# Side-chain changes in a minibinder for a DinB-like protein

The target is a DinB-like domain-containing protein from Actinomycetota.

Target sequence: MTRDEVLERLQHARALFDRRVRAIPPELFDVPVPGGTKTPKQIVAHVAAYEALIVGRLRNARLGETTLYDRDRAGWEIFNARKWAESASADPAQVLEDSNRTFTELIHEIVLLHDDELNSATGITKHVDQSWLHGRSLAEMIAIDGFEHYPKHYIQLEKAAAAAPQV

Starting binder sequence: QKKKIIKIFNKKDIENVLKHYEEMKEEAKKNGNESGADDIQDQIETFKEGDPEIKLLLYLEFLIQHNQPDKSIKKVRKLLKEVEKE

The two are predicted to dock like this:
Amino acid sequence: MTRDEVLERLQHARALFDRRVRAIPPELFDVPVPGGTKTPKQIVAHVAAYEALIVGRLRNARLGETTLYDRDRAGWEIFNARKWAESASADPAQVLEDSNRTFTELIHEIVLLHDDELNSATGITKHVDQSWLHGRSLAEMIAIDGFEHYPKHYIQLEKAAAAAPQV
Amino acid sequence: QKKKIIKIFNKKDIENVLKHYEEMKEEAKKNGNESGADDIQDQIETFKEGDPEIKLLLYLEFLIQHNQPDKSIKKVRKLLKEVEKE
Repeated sequence: MTRDEVLERLQHARALFDRRVRAIPPELFDVPVPGGTKTPKQIVAHVAAYEALIVGRLRNARLGETTLYDRDRAGWEIFNARKWAESASADPAQVLEDSNRTFTELIHEIVLLHDDELNSATGITKHVDQSWLHGRSLAEMIAIDGFEHYPKHYIQLEKAAAAAPQV
Repeated sequence: QKKKIIKIFNKKDIENVLKHYEEMKEEAKKNGNESGADDIQDQIETFKEGDPEIKLLLYLEFLIQHNQPDKSIKKVRKLLKEVEKE
């Protein structure tokens, strides 16, 4: 994948995610999604947490440093459980602000990449934690944790928006 | 376009993916991981209700989490690109 293709797909899939978030009445943002255990607030924070991991990995790799994260060492269940608990008590306005800032930071880090860094172990990619990449390219892992992650939550957010009282 | 997607992702494939999710959920419960079981249940509901693109994305995640061969992962990504051309 080229850098421009990665940027286009991130921006497109995130825009569709954000549209769905904006369709949720504010009074339902911190109410569990129908048929689920998570609130839209928690879903927004969850997506932002995975974006923040990418941002941190790229920033530290640019400094020649490898970042080791619990997501890759302790596994997704422990990481997600911690993030669900943290976001359950988080301020809704702060969660939304952090989400927008984290996505902006992600785009800024991707703009700095070269196509060969995305597709092979060259440049800064040599410093990225190999337990996260697990034999995959940087582009593949940005896809998995980014623009392939956003659509998994579309239906949850749609159900939250549809739960609004009509009266 | 939607006809191509239906042809590729049939009822038996859906049943196989759901069976795998149910097994993962039961394993999480057996290990006392109720938060993980809740997460898997949310994925089951999303998979059942999702359009073909959502189903393929959840299947791709499943293959990755279970360290399936790169050949299988690349096949699913190719199908996703065809769906996205819509």

All structures here are computed, and each effect comes from comparing predicted interfaces rather than from measurement.

## 1. I54W and Q65T

The first candidate makes I54W and Q65T in the binder's fourth helix, and is predicted to weaken binding. Tryptophan adds much bulk and threonine shortens a polar side chain, but neither design has a reliable placement on the target, so contacts cannot explain the result. The starting design remains the baseline.

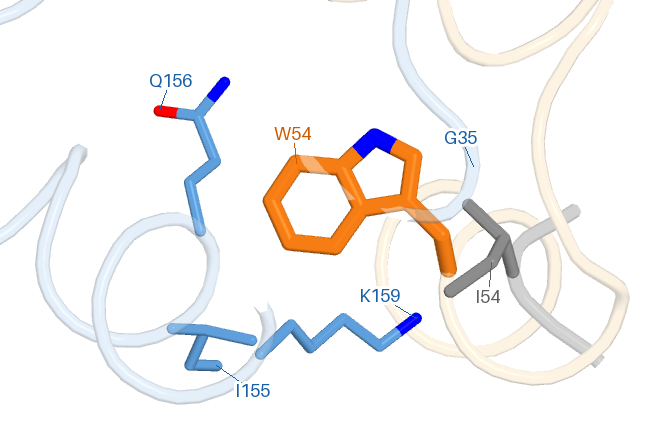
I54W near target G35, I155, Q156 and K159 (old binder laid onto the new pose), with the old side chain gray, the new one orange and target residues blue. In every panel, a dashed line is a polar contact in that particular model; the discussion ignores those that don't recur across predictions.

## 2. S35I, I40Y and R77Y

With S35I and I40Y in helix 3 and R77Y in helix 5, the modelled interaction gets weaker. Two side chains grow and a positive charge disappears. The binding position is still uncertain, leaving the cause unknown, and the changes are dropped.

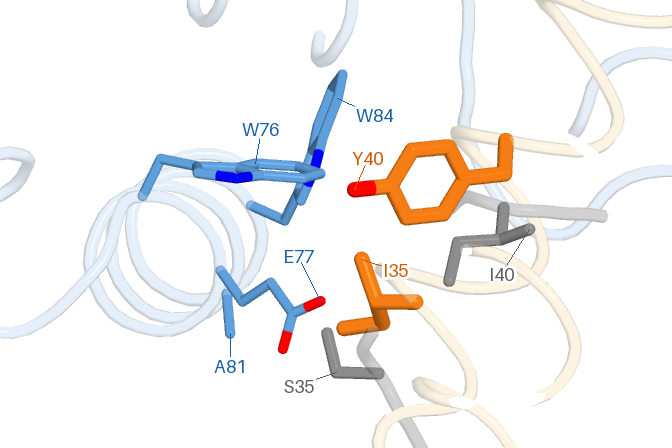
S35I and I40Y with target W76, E77, A81 and W84.

## 3. D42R and L60I

Predicted affinity is lower with D42R in helix 3 and L60I in helix 4. One reverses a charge and the other moves a hydrophobic branch nearer the backbone. There are no dependable contacts to interpret, and the baseline stands.

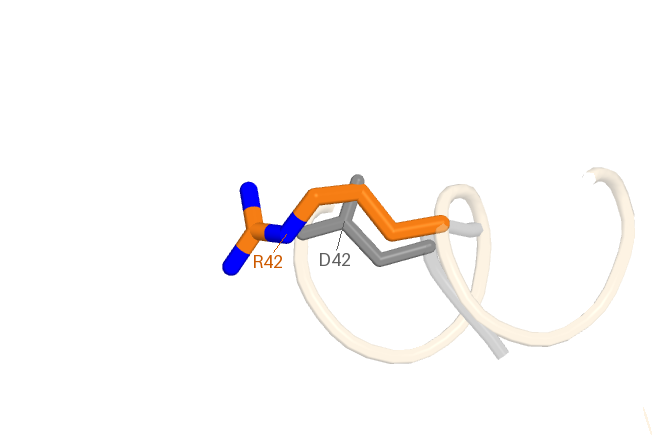
D42R, with the old binder laid onto the new pose and no target residue near enough to draw.

## 4. D42G, L58F and R77Q

Combining D42G, L58F and R77Q, in helices 3, 4 and 5 respectively, is predicted to destabilize the complex. The candidate loses two charges and gains a ring, and glycine generally makes a helix less stable. Without a settled pose, no single change can be blamed. None is kept.

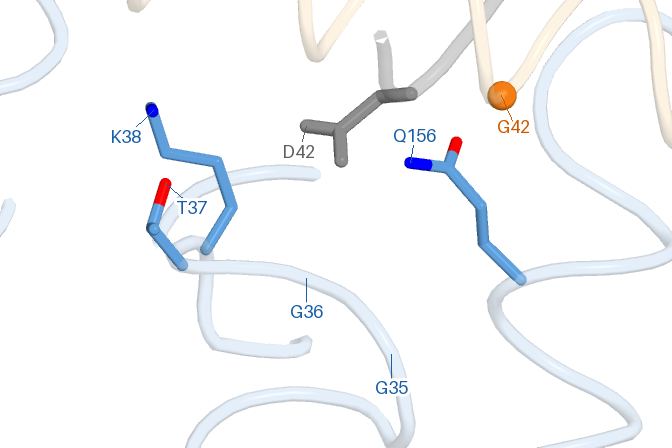
D42G with target G35, G36, T37, K38 and Q156.

## 5. D39K and G50R

The modelled interface deteriorates with D39K in helix 3 and G50R in the following loop. Both add positive charge, and arginine restricts a backbone that glycine leaves flexible. The binder's position remains too uncertain to say whether either matters, and both are discarded.

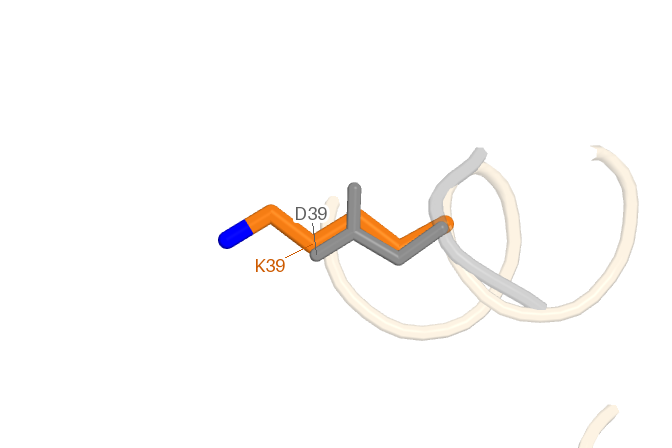
D39K, with the old binder laid onto the new pose and no target residue within drawing range.

## 6. E27K and I40V

E27K in helix 2, together with I40V in helix 3, is predicted to strengthen binding. A credible pose now appears, in which binder V40 rests against target W76 and binder K27 just grazes target E77.

Valine may fit the tryptophan ring better than the longer isoleucine, while lysine may remove repulsion near the target's glutamate. Their contributions cannot be separated. This candidate becomes the baseline.

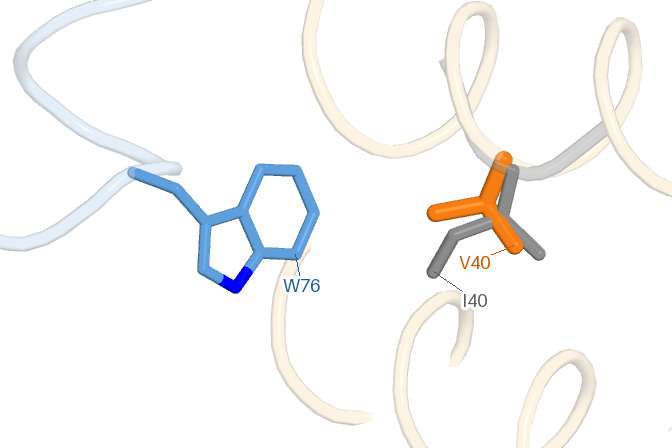
I40V beside target W76.

## 7. D39E, L58E and E61K

With D39E in helix 3 and L58E and E61K in helix 4, predicted affinity is much lower, and the pose is no longer reliable. In the baseline, binder D39 lies against target W84 and hydrogen-bonds to it. Binder L58 packs against target K152, which also forms a salt bridge with binder E61.

A lysine offers both a hydrocarbon stem and a charged tip, and the baseline complements each. The candidate replaces the nonpolar partner with an acid and the acidic partner with a like charge, while lengthening the side chain at 39. Any of these could contribute, and all are rejected.

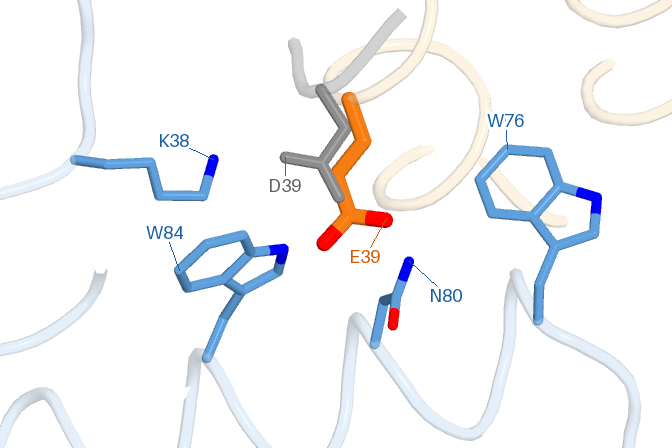
D39E with target K38, W76, N80 and W84, the variant laid onto the earlier design's pose.

## 8. G36A

The single change G36A, in helix 3, is predicted to strengthen binding greatly. Glycine only brushes target W76, whereas alanine sits against both W76 and E77. Nearby, binder D39 gains packing with target W76 and a hydrogen bond to target N80, and binder D42 forms a salt bridge with target K38.

The added methyl group probably fills a small gap, and alanine's preference for helices may steady the whole segment. A36 is carried forward.

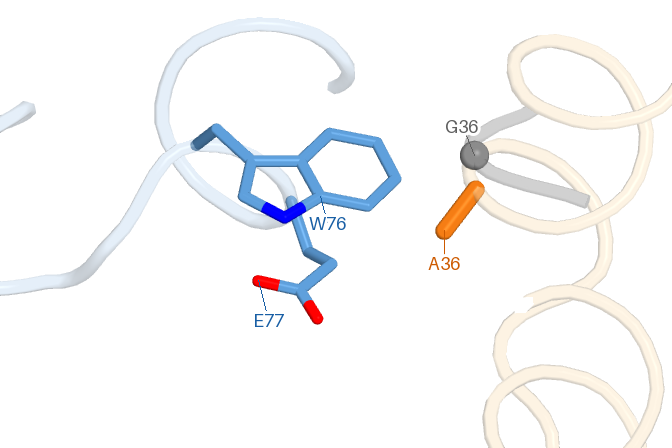
G36A next to target W76 and E77.

## 9. L57V, L58F and Q68A

The modelled interface improves with L57V and L58F in helix 4 and Q68A in the next loop. Binder residue 57 shifts its packing from target E148 and P151 to P151 and K152. F58 keeps leucine's contact with target K152, perhaps giving the lysine's stem a broader surface. Residue 68 has no lasting contact in either form.

Helix 3 also adjusts. Binder D38 and D42 reach target T37 and binder T46 meets target I155, while the three contacts just gained by D39 and D42 disappear. L58F also appears in candidate 4, with different companions and the opposite outcome, so the credit belongs to the set. All three enter the baseline.

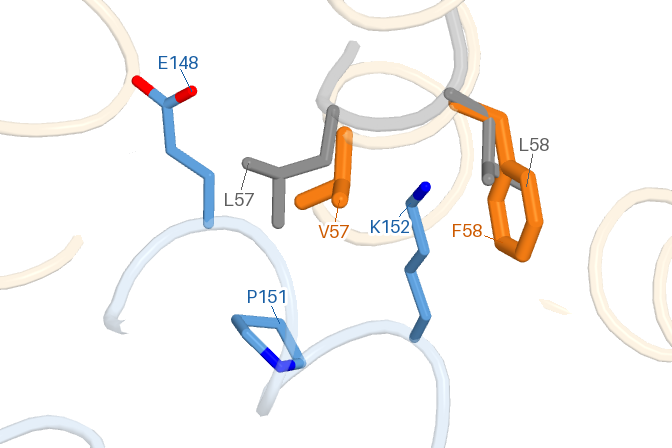
L57V and L58F with target E148, P151 and K152.

## 10. A36L and D38E

A36L and D38E, both in helix 3, leave predicted affinity about the same. Leucine retains the contact with target E77 but loses W76, suggesting that it cannot sit where the methyl group does. Binder E38 touches target T37 as aspartate does.

Among other shifts, the salt bridge to target K38 passes from binder D39 to D42. The extra length brings no net gain, and the baseline is retained.

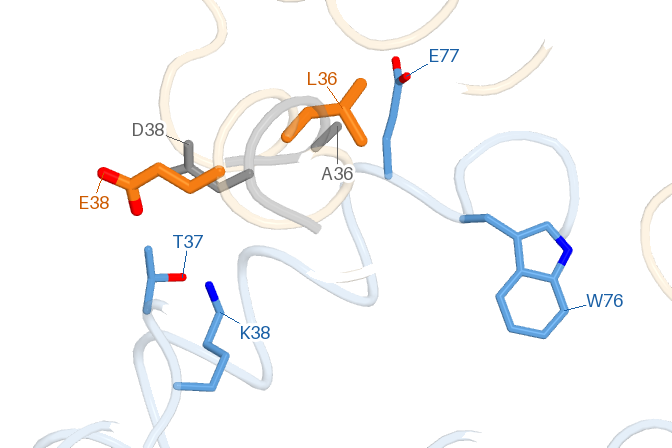
A36L and D38E with target T37, K38, W76 and E77.

## 11. N33L, D39L and E49S

N33L, in the loop before helix 3, with D39L and E49S in that helix, is predicted to destabilize the complex severely. The binder no longer has a well-defined position. In the baseline, its N33 only skims target E77, but its D39 pairs with target K38 and hydrogen-bonds to target W84. Its E49 lies along target K159 and forms a salt bridge with it.

Leucine cannot supply D39's polar bonds, and serine has neither glutamate's charge nor its reach. Losing both acids is a plausible cause, though neither loss is tested alone. The changes are set aside.

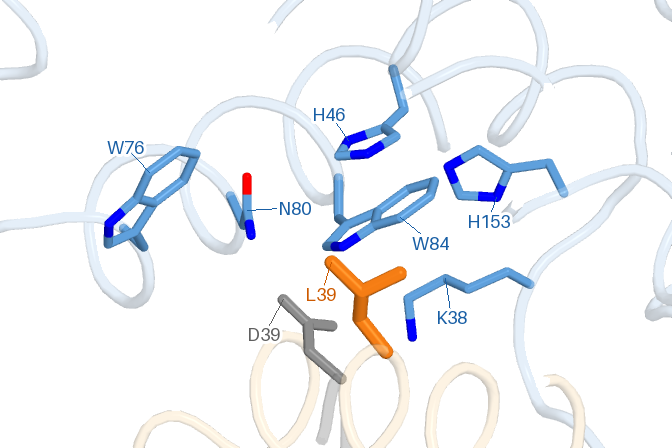
D39L with target residues including K38, W76, N80 and W84.

## 12. S35Y and E61Y

The modelled interaction gets weaker with S35Y in helix 3 and E61Y in helix 4. Where serine scarcely reaches target A81 and W84, tyrosine covers both and A85 too. Binder Y61 packs against target I144 but gives up the salt bridge to target K152.

Elsewhere, binder A36 loses target W76, and D39 trades its bridge to target K38 for a hydrogen bond to N80. The new aromatic contacts apparently fail to repay what is lost, and neither tyrosine is kept.

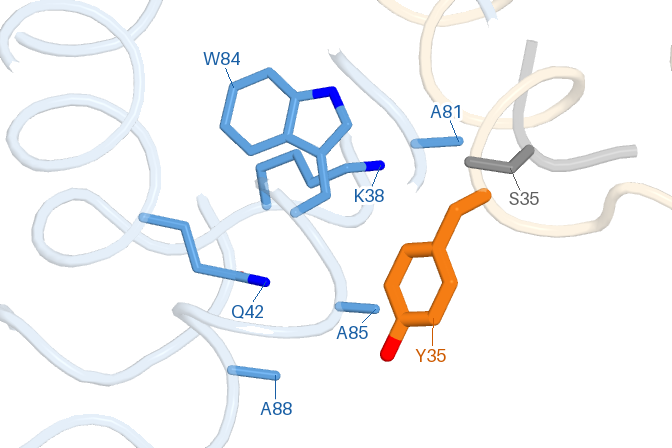
S35Y with target residues including A81, W84 and A85.

## 13. T46S and K81V

Predicted affinity is higher with T46S in helix 3 and K81V in helix 5. Both positions keep their partners, with binder S46 against target I155 and binder V81 against target R9. Valine may help by removing a positive charge beside that arginine, although serine's share is unknown.

Binder D39 regains its hydrogen bond to target N80, and D42 its bridge to target K38. The contacts with target T37 lapse, as does a backbone hydrogen bond between binder E84 and target H12. This is the new baseline.

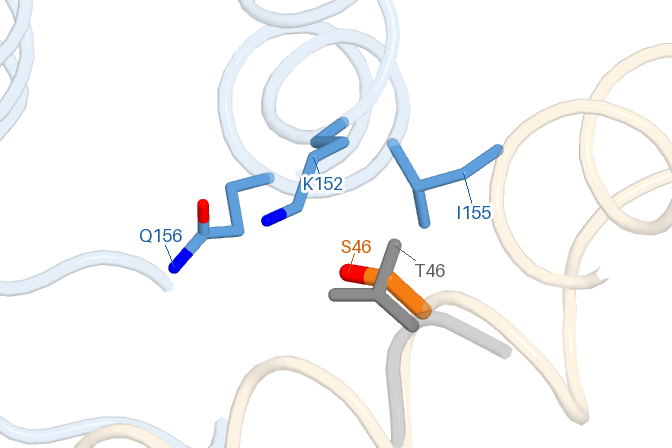
T46S with target K152, I155 and Q156.

## 14. I64V and K85S

I64V in helix 4 and K85S in helix 5 have little effect on predicted binding. Binder V64 preserves the packing against target I144 and adds a backbone hydrogen bond to target R136, which also bonds to binder N67. Residue 85 has no consistent partner either way. The contacts do not explain why the added bonds bring no benefit, and the baseline stays.

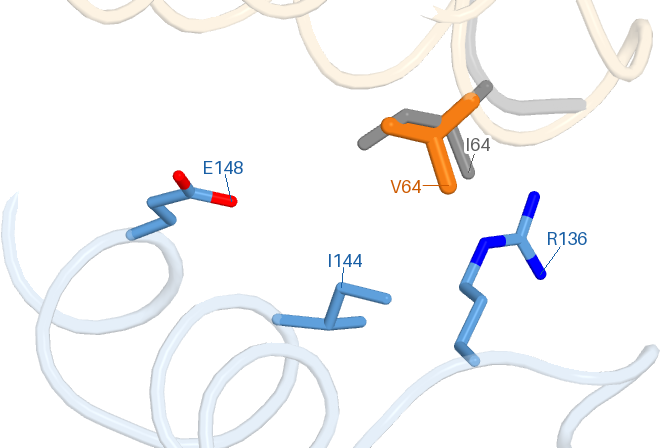
I64V with target R136, I144 and E148.

## 15. N31K and Q65I

With N31K in helix 2 and Q65I in helix 4, the modelled interface is essentially as good as before. Unlike asparagine, binder K31 reaches target E77 and forms a salt bridge, and binder M24 now meets target W76. Neither Q65 nor I65 engages the target steadily. Water may compete for the new charge pair, limiting its value. The changes are not adopted.

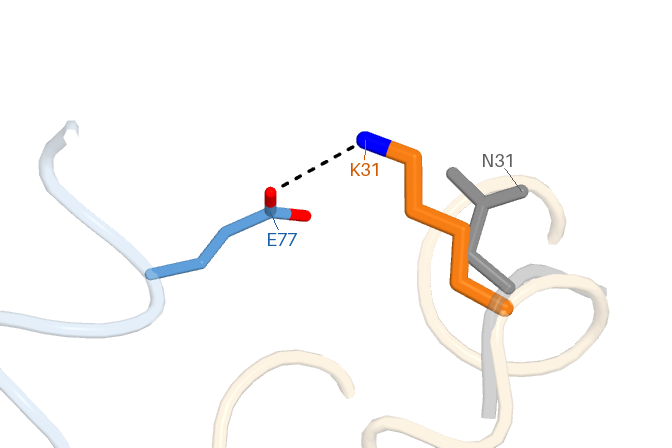
N31K and target E77.

## 16. I54V

I54V, in helix 4, leaves the modelled interaction about equally strong. Isoleucine spans target Y154 and I155, while the shorter valine touches only Y154, and binder S46 also loses I155. New packing of binder E53 against target P151, and of V57 against target E148 and K152, may compensate. Isoleucine is retained.

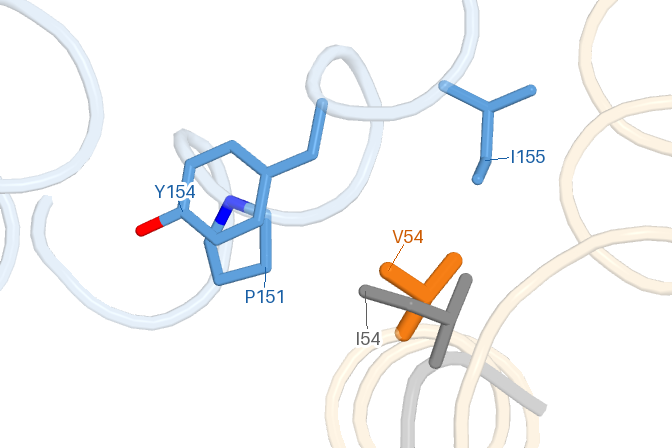
I54V with target P151, Y154 and I155.

## 17. S72D

S72D, in helix 5, makes no appreciable difference to predicted affinity. Neither residue holds a contact with the target, so the added charge presumably has nothing there to pair with. Serine stays.

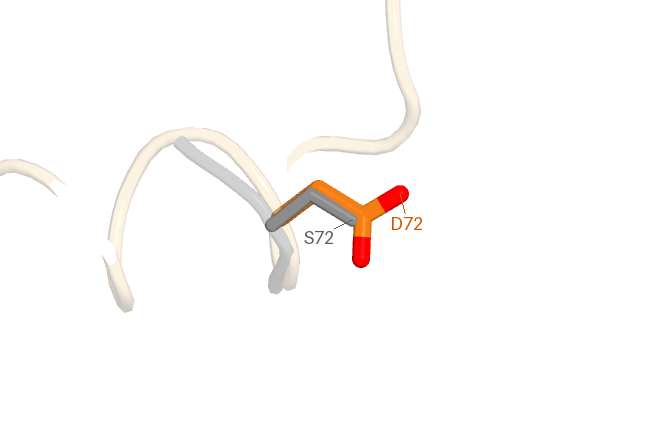
S72D, with no target residue close enough to show.

## What the target wants from a binder

The best design is candidate 13, which carries E27K, G36A, I40V, T46S, L57V, L58F, Q68A and K81V. It has a confidently modelled interface and is predicted to bind far more strongly than the starting design.

Final binder sequence: QKKKIIKIFNKKDIENVLKHYEEMKEKAKKNGNESAADDVQDQIESFKEGDPEIKLVFYLEFLIQHNAPDKSIKKVRKLLVEVEKE

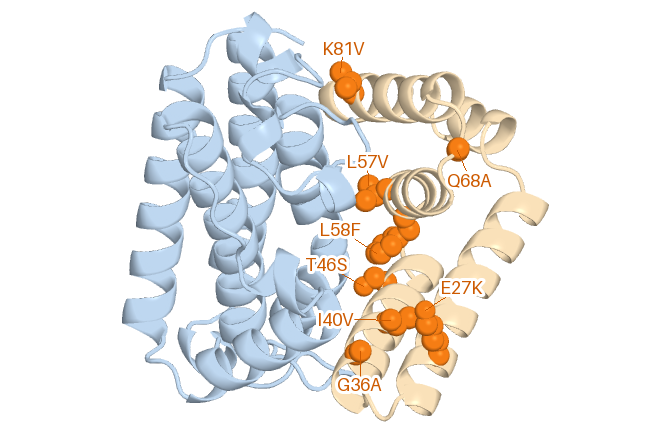
The final complex, with the target pale blue, the binder pale orange and side chains that differ from the start as orange spheres.

The predictions favor compact nonpolar side chains on binder helix 3, with A36 and V40 against target W76. Alanine at 36 is the only improvement traced to a single change. Helix 4 supplies a strip of packing, with I54 on target Y154 and I155, V57 on P151, F58 on K152, L60 on E148 and I64 on I144. Valine is tolerated at 54 and 64. Binder S46 also meets target I155, and uncharged V81 sits beside target R9.

Around this packing, the predictions favor complementary charges. Binder D39 and D42 pair with target K38, and D39 also hydrogen-bonds to target N80 and W84. Binder E49, E61 and E84 pair with target K159, K152 and R9 respectively, while binder R77 bridges target E140 and E148.

The main thing to avoid is disturbing those charges. Every candidate that replaces D39, D42, E49, E61 or R77 is predicted to bind more weakly, though always alongside other changes and sometimes without a reliable pose. Extra bulk on helix 3 and extra polar bonds at the rim bring no predicted gain in the combinations tried.